# A helical minibinder at the C-terminal domain of an AMP-binding enzyme

An arginine near the start of a helix was the most distinctive residue of this site. Its long side chain offered a binder a hydrocarbon stem to lean against and a charged tip for hydrogen bonds and salt bridges. It belonged to the target, an AMP-binding enzyme C-terminal domain-containing protein from rosids, for which an 80-residue minibinder was modelled. All structures here were computed, and each effect on binding was a prediction from the modelled interface rather than a measurement.

Target sequence: MQVPPAELEHLLHTNPEIDDVAVVPYPDEEAGQIPMAFVVRKPGSNITAAQVMEFVAEQVSPYKKIRRVSFINSIPKSPSGKILRRELVAYALSNGSSKL

Starting binder sequence: SREALARRFLETARRTFALAGSKDVKEKVGNFIMMILRRFGRAYKAGDLKRARRYLRILENLLPIMEHFHAEDEADAANQ

Folding the sequences together gives this model.
Amino acid sequence: MQVPPAELEHLLHTNPEIDDVAVVPYPDEEAGQIPMAFVVRKPGSNITAAQVMEFVAEQVSPYKKIRRVSFINSIPKSPSGKILRRELVAYALSNGSSKL
Amino acid sequence: SREALARRFLETARRTFALAGSKDVKEKVGNFIMMILRRFGRAYKAGDLKRARRYLRILENLLPIMEHFHAEDEADAANQ
């Protein structure tokens, strides 16, 4: 992955409409891998995927842009608090690949 | 060369599945690989090698993602 997830996660955490976030690489035919964000909205937020991507795009160089967003109720974490990124990638493959 | 394409596809699929880890991740990754395998197979049998190579490329881009997280999990386990 060309961009460390932590940089994008830290940026997204500054958005007042976002409660929690995780960034993982997702396979892409053209780019190889693209950054994908899993976002937990704050209660009452109506932030859209386009708004999430735009928020990031305004603040990073083009290769760091978030290219895919999914909204979920909670970020899966180990008992020690580590984000379970392999589970998120697997989840994305189940939901995001139907048009291949 | 056509046979090499099929061998490369099957090897990439095998390696990717082997890195899945947990039961839940294995199931989801396995379902994805089986779906890609069916589409690759249809394209391959039809002689549409451009499309077959597209499916191979998708797996080739997934494999390093799985390798990275497998390596992280191994490093974490070694620290326990």

That arginine, the target's Arg86, met the binder backbone at Leu19 and Ala20 in helix 1 and formed a salt bridge with the binder's Asp73. Binder helix 2 followed the target's helix toward its last residue, Leu100. Binder helix 3 crossed the target's Pro25, Pro27 and Val89, with salt bridges to Glu29 on one side and Lys82 on the other. Each variant was made from, and compared with, the working design, meaning the highest-ranked sequence up to that point.

## The polar rim along helix 3

His68Arg left the ranking essentially unchanged. The binder's histidine had no consistent partner, and the longer arginine only grazed the target's Gln2. Elsewhere, the binder's Val25 lost touch with the target's Arg86. The added reach apparently found little to hold, and the mutation was not kept.

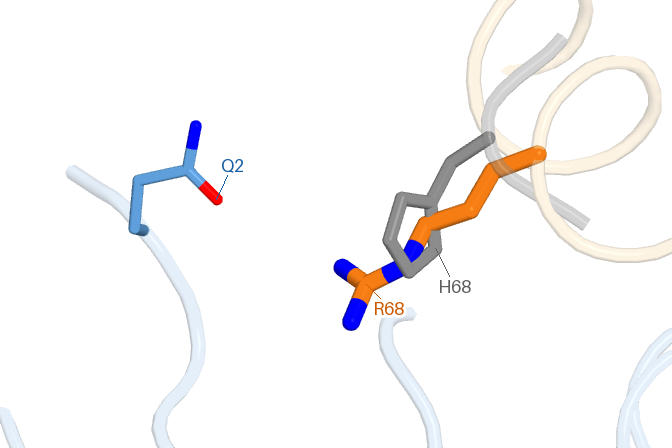
His68Arg near the target's Gln2, with the old side chain in gray, the new one in orange and target residues in blue. The close-ups each come from a single predicted structure, whose polar contacts are dashed; the discussion ignores those that don't recur across predictions.

With Arg54Met, predicted affinity held steady. The binder's arginine had lain against the target's Glu29 and formed a salt bridge with it; methionine preserved the contact without the charge. The bridge may have been dispensable because the binder's Arg57 also paired with this glutamate. Arg54 stayed.

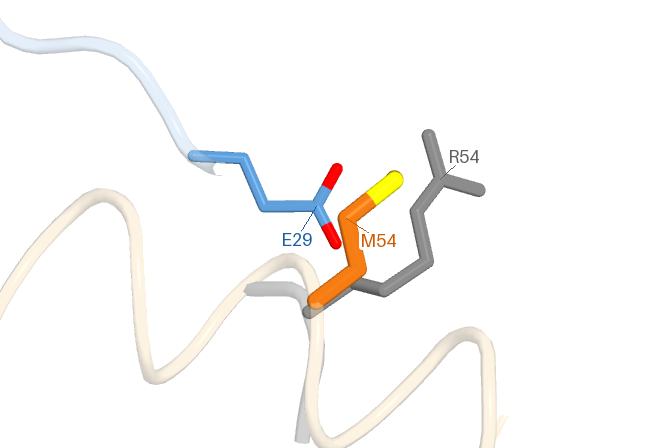
Arg54Met beside the target's Glu29.

Asn61Gln + Asp76Phe ranked level with the working design. Like the asparagine, the binder's Gln61 rested against the target's Pro27 and Gly32, but a hydrogen bond to the backbone of Asp28 gave way to a backbone hydrogen bond with Gln33. At binder position 76, phenylalanine replaced the salt bridge to the target's Lys82 with contact against that lysine and Ser80. Either both exchanges mattered little or they offset each other, and neither was retained.

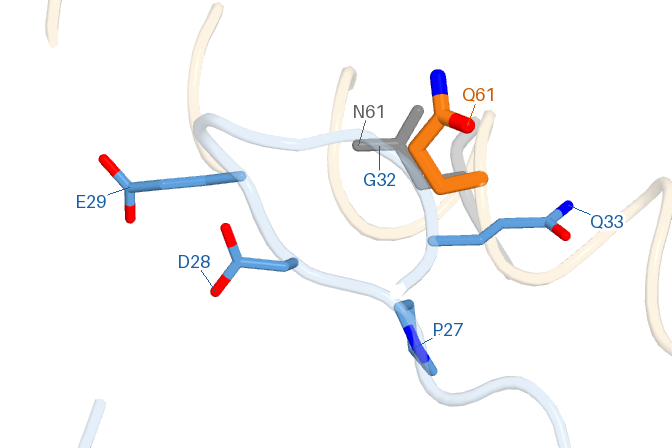
Asn61Gln among the target's Pro27, Asp28, Glu29, Gly32 and Gln33.

## Helix 2 and the edges of the site

Met35Ala ranked higher and became the working design. The binder's methionine had pressed against the target's Ser97 and Leu100, which alanine merely brushed. Less contact did not in itself explain the gain. Possibly the long, flexible side chain had crowded the target's tail, whereas alanine left room and suited the binder's helix well.

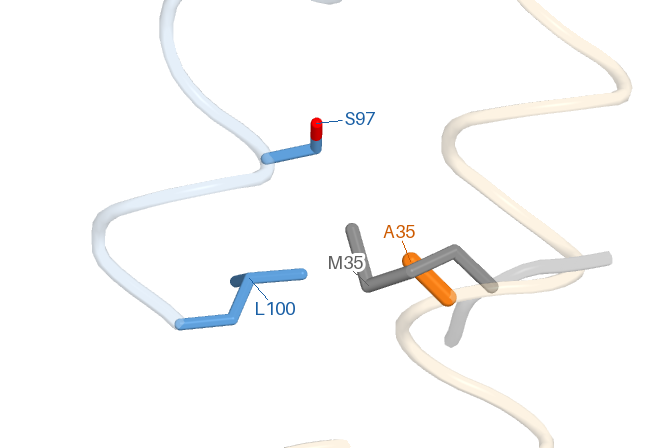
Met35Ala facing the target's Ser97 and Leu100.

Tried on this new background, His68Arg made no appreciable difference to predicted affinity. Where histidine had lacked a partner, arginine skimmed the target's Gln2 and Pro5, and the binder's Asp73 gained contact with the target's Arg86. Such glancing encounters probably buried too little surface to matter. Histidine remained.

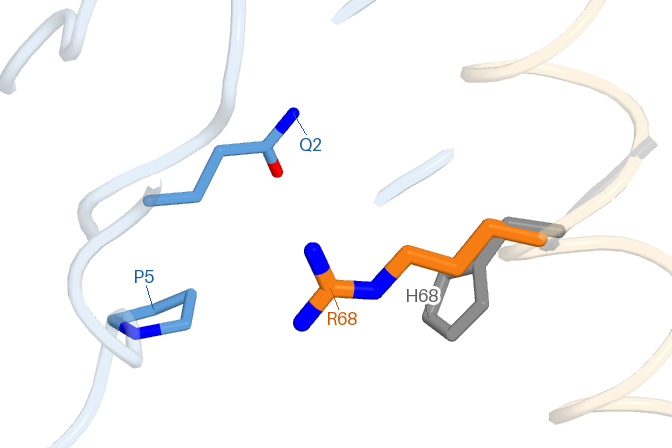
His68Arg near the target's Gln2 and Pro5.

Predicted affinity fell sharply with Leu19Asp + Arg39Tyr. The backbone hydrogen bond between binder position 19 and the target's Arg86 disappeared, and the aspartate hardly reached that residue despite its complementary charge. The binder's Tyr39 still lay against the target's Leu100 but lacked the arginine's hydrogen bond to its backbone. The binder's Phe32 also parted from Leu100, and its Ile58 from the target's Glu29. Polar attachments had been lost in separate parts of the site, so the fall could not be assigned to either mutation. Both were discarded.

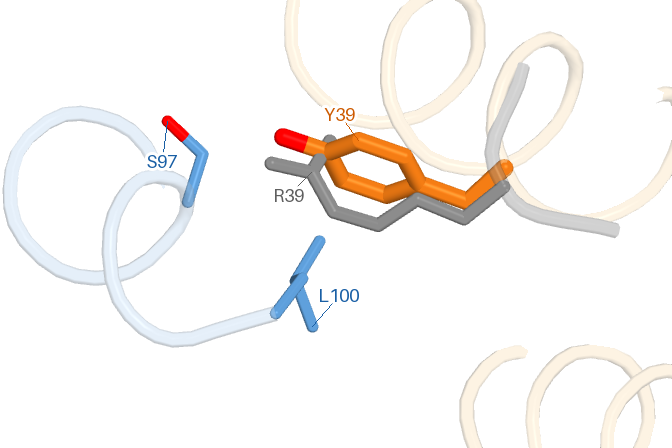
Arg39Tyr beside the target's Ser97 and Leu100.

Lys28Val ranked far lower and was dropped. The binder's lysine had stretched across the target's Ala90 and Tyr91, whereas valine touched Ala90 and Ser94 and missed the tyrosine. No salt bridge was involved, which suggested that lysine served through its length, laying a hydrocarbon stem against the aromatic residue. Valine's branching close to the backbone also made it a poorer fit for a helix.

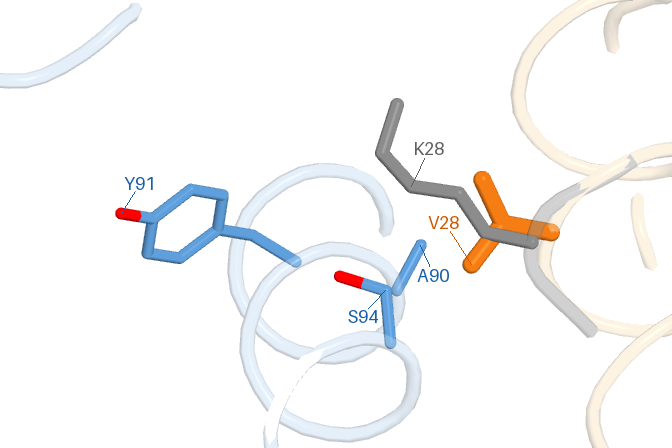
Lys28Val opposite the target's Ala90, Tyr91 and Ser94.

## The nonpolar centre

Phe69Leu raised predicted affinity and was carried forward. The binder's phenylalanine had contacted the target's Pro25, Arg85, Arg86 and Val89. Leucine gave up the proline and kept the rest, while the binder's Ile58 slipped away from the target's Glu29. A smaller nonpolar side chain may have settled more easily among the valine and the arginine stems than a rigid ring did.

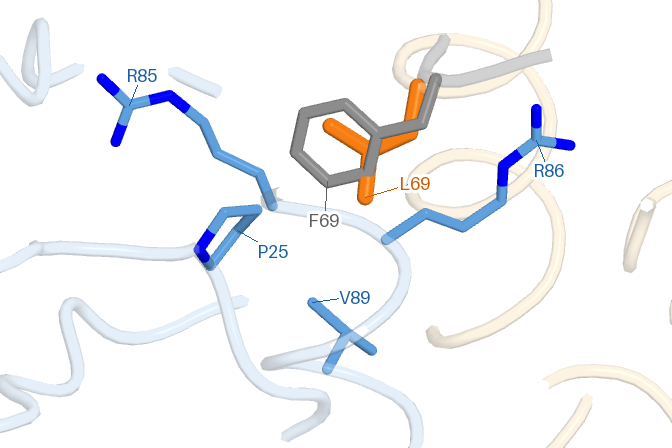
Phe69Leu among the target's Pro25, Arg85, Arg86 and Val89.

The variant Phe32Leu + His68Arg ranked much lower. The binder's Phe32 had spanned the target's Leu93, Ser97 and Leu100, but leucine reached only Leu93. Arg68, replacing the unengaged histidine, made faint contact with the target's Gln2, Val3 and Gln33. The binder's Tyr55 picked up the target's Leu100, and its Leu62 lost the target's Pro27. Since His68Arg alone had been neutral on earlier backgrounds, the missing ring was the likelier cause. Neither mutation was kept.

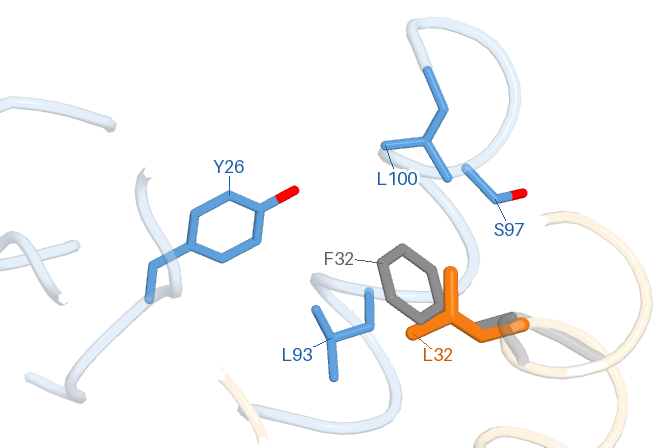
Phe32Leu with the target's Tyr26, Leu93, Ser97 and Leu100.

Leu62Phe brought a steep fall in predicted affinity. The binder's leucine had sat between the target's Pro27 and Leu93, and phenylalanine added Val89 to those partners. At the same time, the binder's Phe32 lost the target's Ser97. The larger ring plausibly overfilled a snug space and disturbed its neighbours, so that touching more of the target meant a poorer fit. Leu62 was preserved.

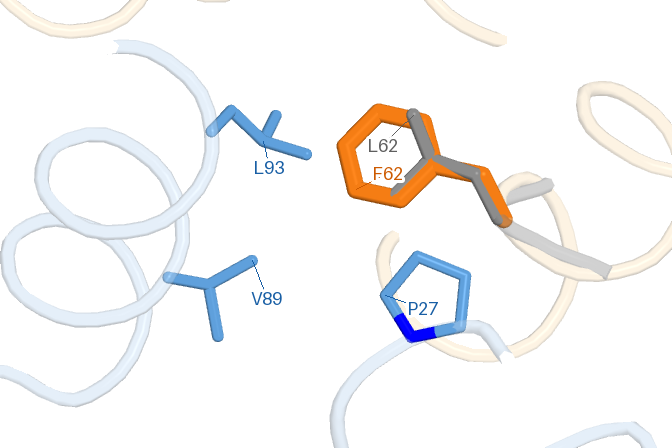
Leu62Phe against the target's Pro27, Val89 and Leu93.

## The Glu29 loop and neighbouring surfaces

Ala35Val + Asn61Ile ranked neither higher nor lower. The binder's Val35 made firmer contact with the target's Ser97 than alanine had. Its Ile61 lay against the target's Pro27, Glu29 and Gly32 but could not form the asparagine's hydrogen bond to the Asp28 backbone. The binder's Lys28 gained the target's Ser94, while its Arg57 lost the salt bridge to Glu29. Added nonpolar contact may have balanced the lost polar bonds, and the working design stood.

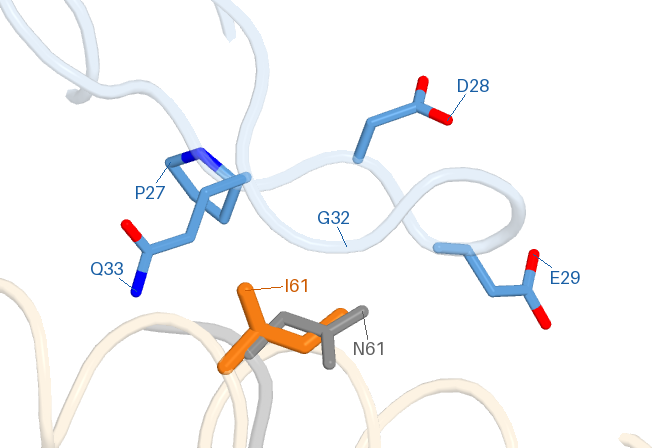
Asn61Ile along the target's Pro27, Asp28, Glu29, Gly32 and Gln33.

Predicted affinity fell with Arg57Lys + Leu69Gln. The binder's Lys57 lost the arginine's salt bridge to the target's Glu29 and only brushed Gly32, although the binder's Arg51 took up a bridge to that glutamate. Gln69 touched the target's Leu84 and Arg86 and hydrogen-bonded to the Arg85 backbone, giving up leucine's contact with Val89.

The changes spread further: the binder's Lys28 moved from the target's Tyr91 to Ser94, its Phe32 traded Ser97 for Pro27, and its Asn61 lost the bond to Asp28. A polar amide in a nonpolar seat could have prompted this shift, but the two mutations were not tested separately. Both were set aside.

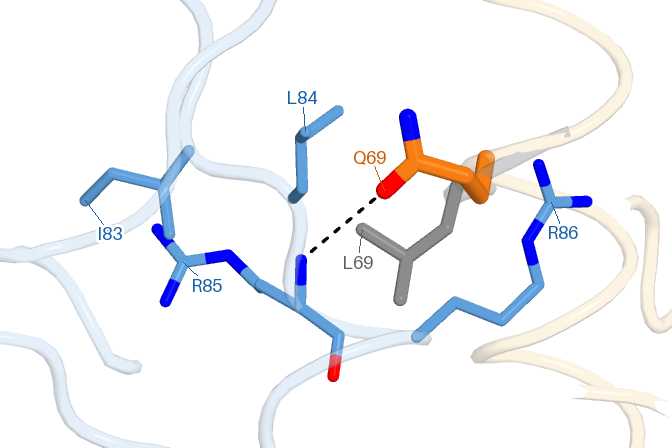
Leu69Gln near the target's Ile83, Leu84, Arg85 and Arg86, with the old binder laid onto the new pose.

His68Arg, now made alone alongside Leu69, left predicted affinity where it was. Unlike the histidine, the arginine formed a hydrogen bond to the target's Gln33, and the binder's His70 gained one to the target's Arg86. Hydrogen bonds at a rim must compete with water, which may explain why they brought no advantage. The mutation was not adopted.

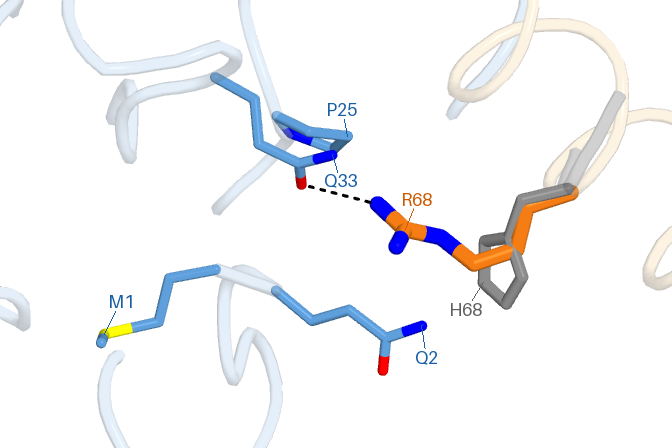
His68Arg with the target's Met1, Gln2, Pro25 and Gln33.

## The target's tail and the binder's periphery

Arg39Trp ranked lower and was not kept. Tryptophan maintained contact with the target's Leu100 but lost the arginine's hydrogen bond to its backbone, as tyrosine had earlier. New contacts from the binder's Lys28 and His70, to the target's Ser94 and Arg86 respectively, did not compensate. This single mutation suggested that the end of the target chain preferred a flexible, positively charged hydrogen-bond donor to an aromatic surface.

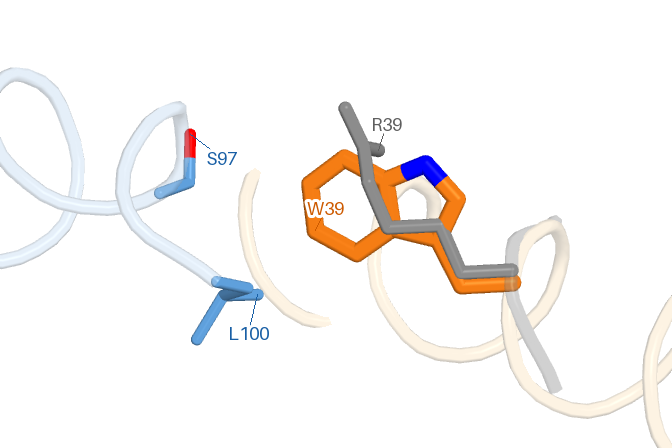
Arg39Trp beside the target's Ser97 and Leu100.

Predicted affinity rose with Phe9Leu + Ala43Tyr, and the pair entered the working design. Neither binder position consistently touched the target, before or after. The gains appeared elsewhere, as the binder's Lys28, Tyr55 and Ile58 met the target's Ser94, Leu100 and Glu29, respectively. A subtle adjustment of the helical bundle was a possible cause, but the contacts revealed neither the mechanism nor which mutation mattered.

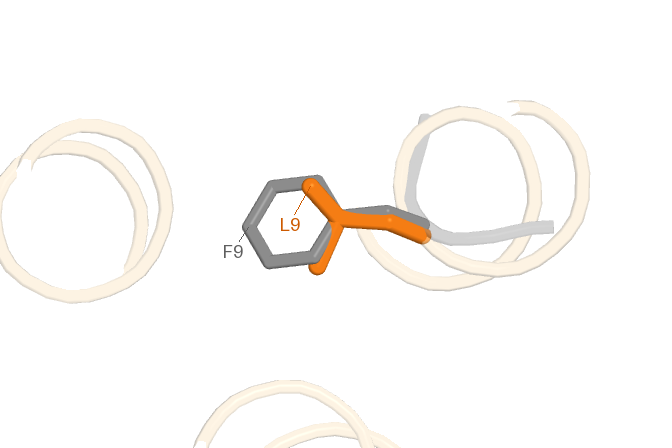
Phe9Leu, with no target residue close enough to be drawn.

His70Asp ranked on a par with the working design. The binder's histidine had by then been hydrogen-bonding to the target's Arg86, and aspartate turned that link into a salt bridge. With the binder's Asp73 already paired to this arginine, another negative charge perhaps had little to add. His70 stayed.

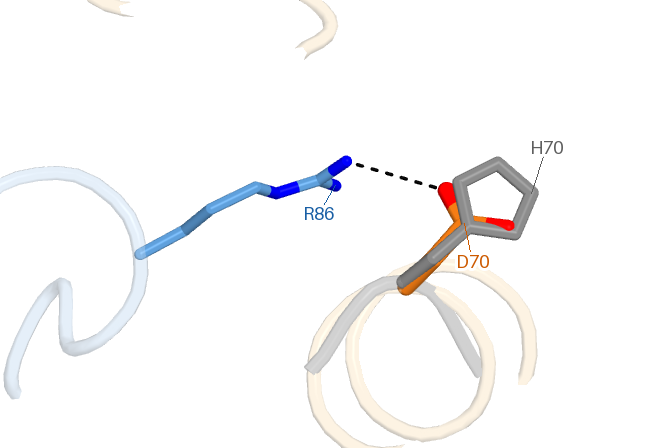
His70Asp beside the target's Arg86.

## The interface as a whole

The best design overall carried Phe9Leu + Met35Ala + Ala43Tyr + Phe69Leu. It ranked far higher than the starting binder, and its interface was predicted with confidence.

Final binder sequence: SREALARRLLETARRTFALAGSKDVKEKVGNFIMAILRRFGRYYKAGDLKRARRYLRILENLLPIMEHLHAEDEADAANQ

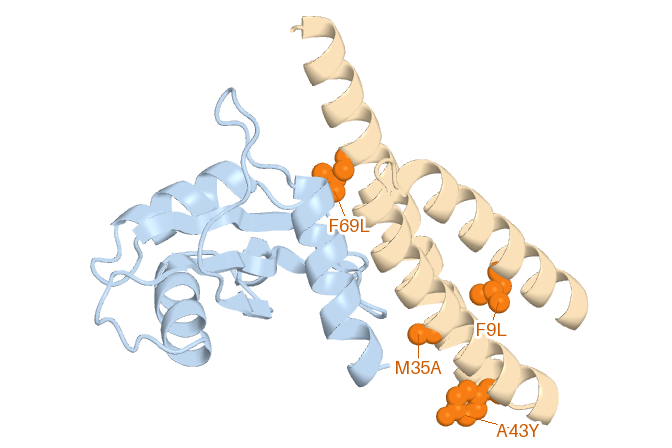
The whole final complex, with the target in pale blue, the binder in pale orange and the side chains that differ from the start as orange spheres.

The predictions favored a closely fitted nonpolar centre, with size chosen position by position. On the binder, that meant an aromatic ring at 32 spanning the target's Leu93, Ser97 and Leu100, leucine at 62 between Pro27 and Leu93, and leucine at 69 against Arg85, Arg86 and Val89. The binder's Ile65 covered the target's Pro25, Pro27 and Val89, although it was never varied. A small residue suited binder position 35, and Leu9 with Tyr43 helped as a pair without directly touching the target.

Around that centre, the predictions favored the binder's long Lys28 reaching the target's Tyr91 and its Arg39 bonding to the Leu100 backbone. The target's Arg86 remained held by the binder's Leu19 backbone, His70 and Asp73. Rim positions 54, 61, 68, 70 and 76 of the binder tolerated the changes tried, without a predicted gain. The changes to avoid were a short, branched residue at 28 and aromatic rings at 39 or 62. On the less certain evidence of paired mutations, they also included a smaller side chain at 32, aspartate at 19, and glutamine at 69 together with lysine at 57.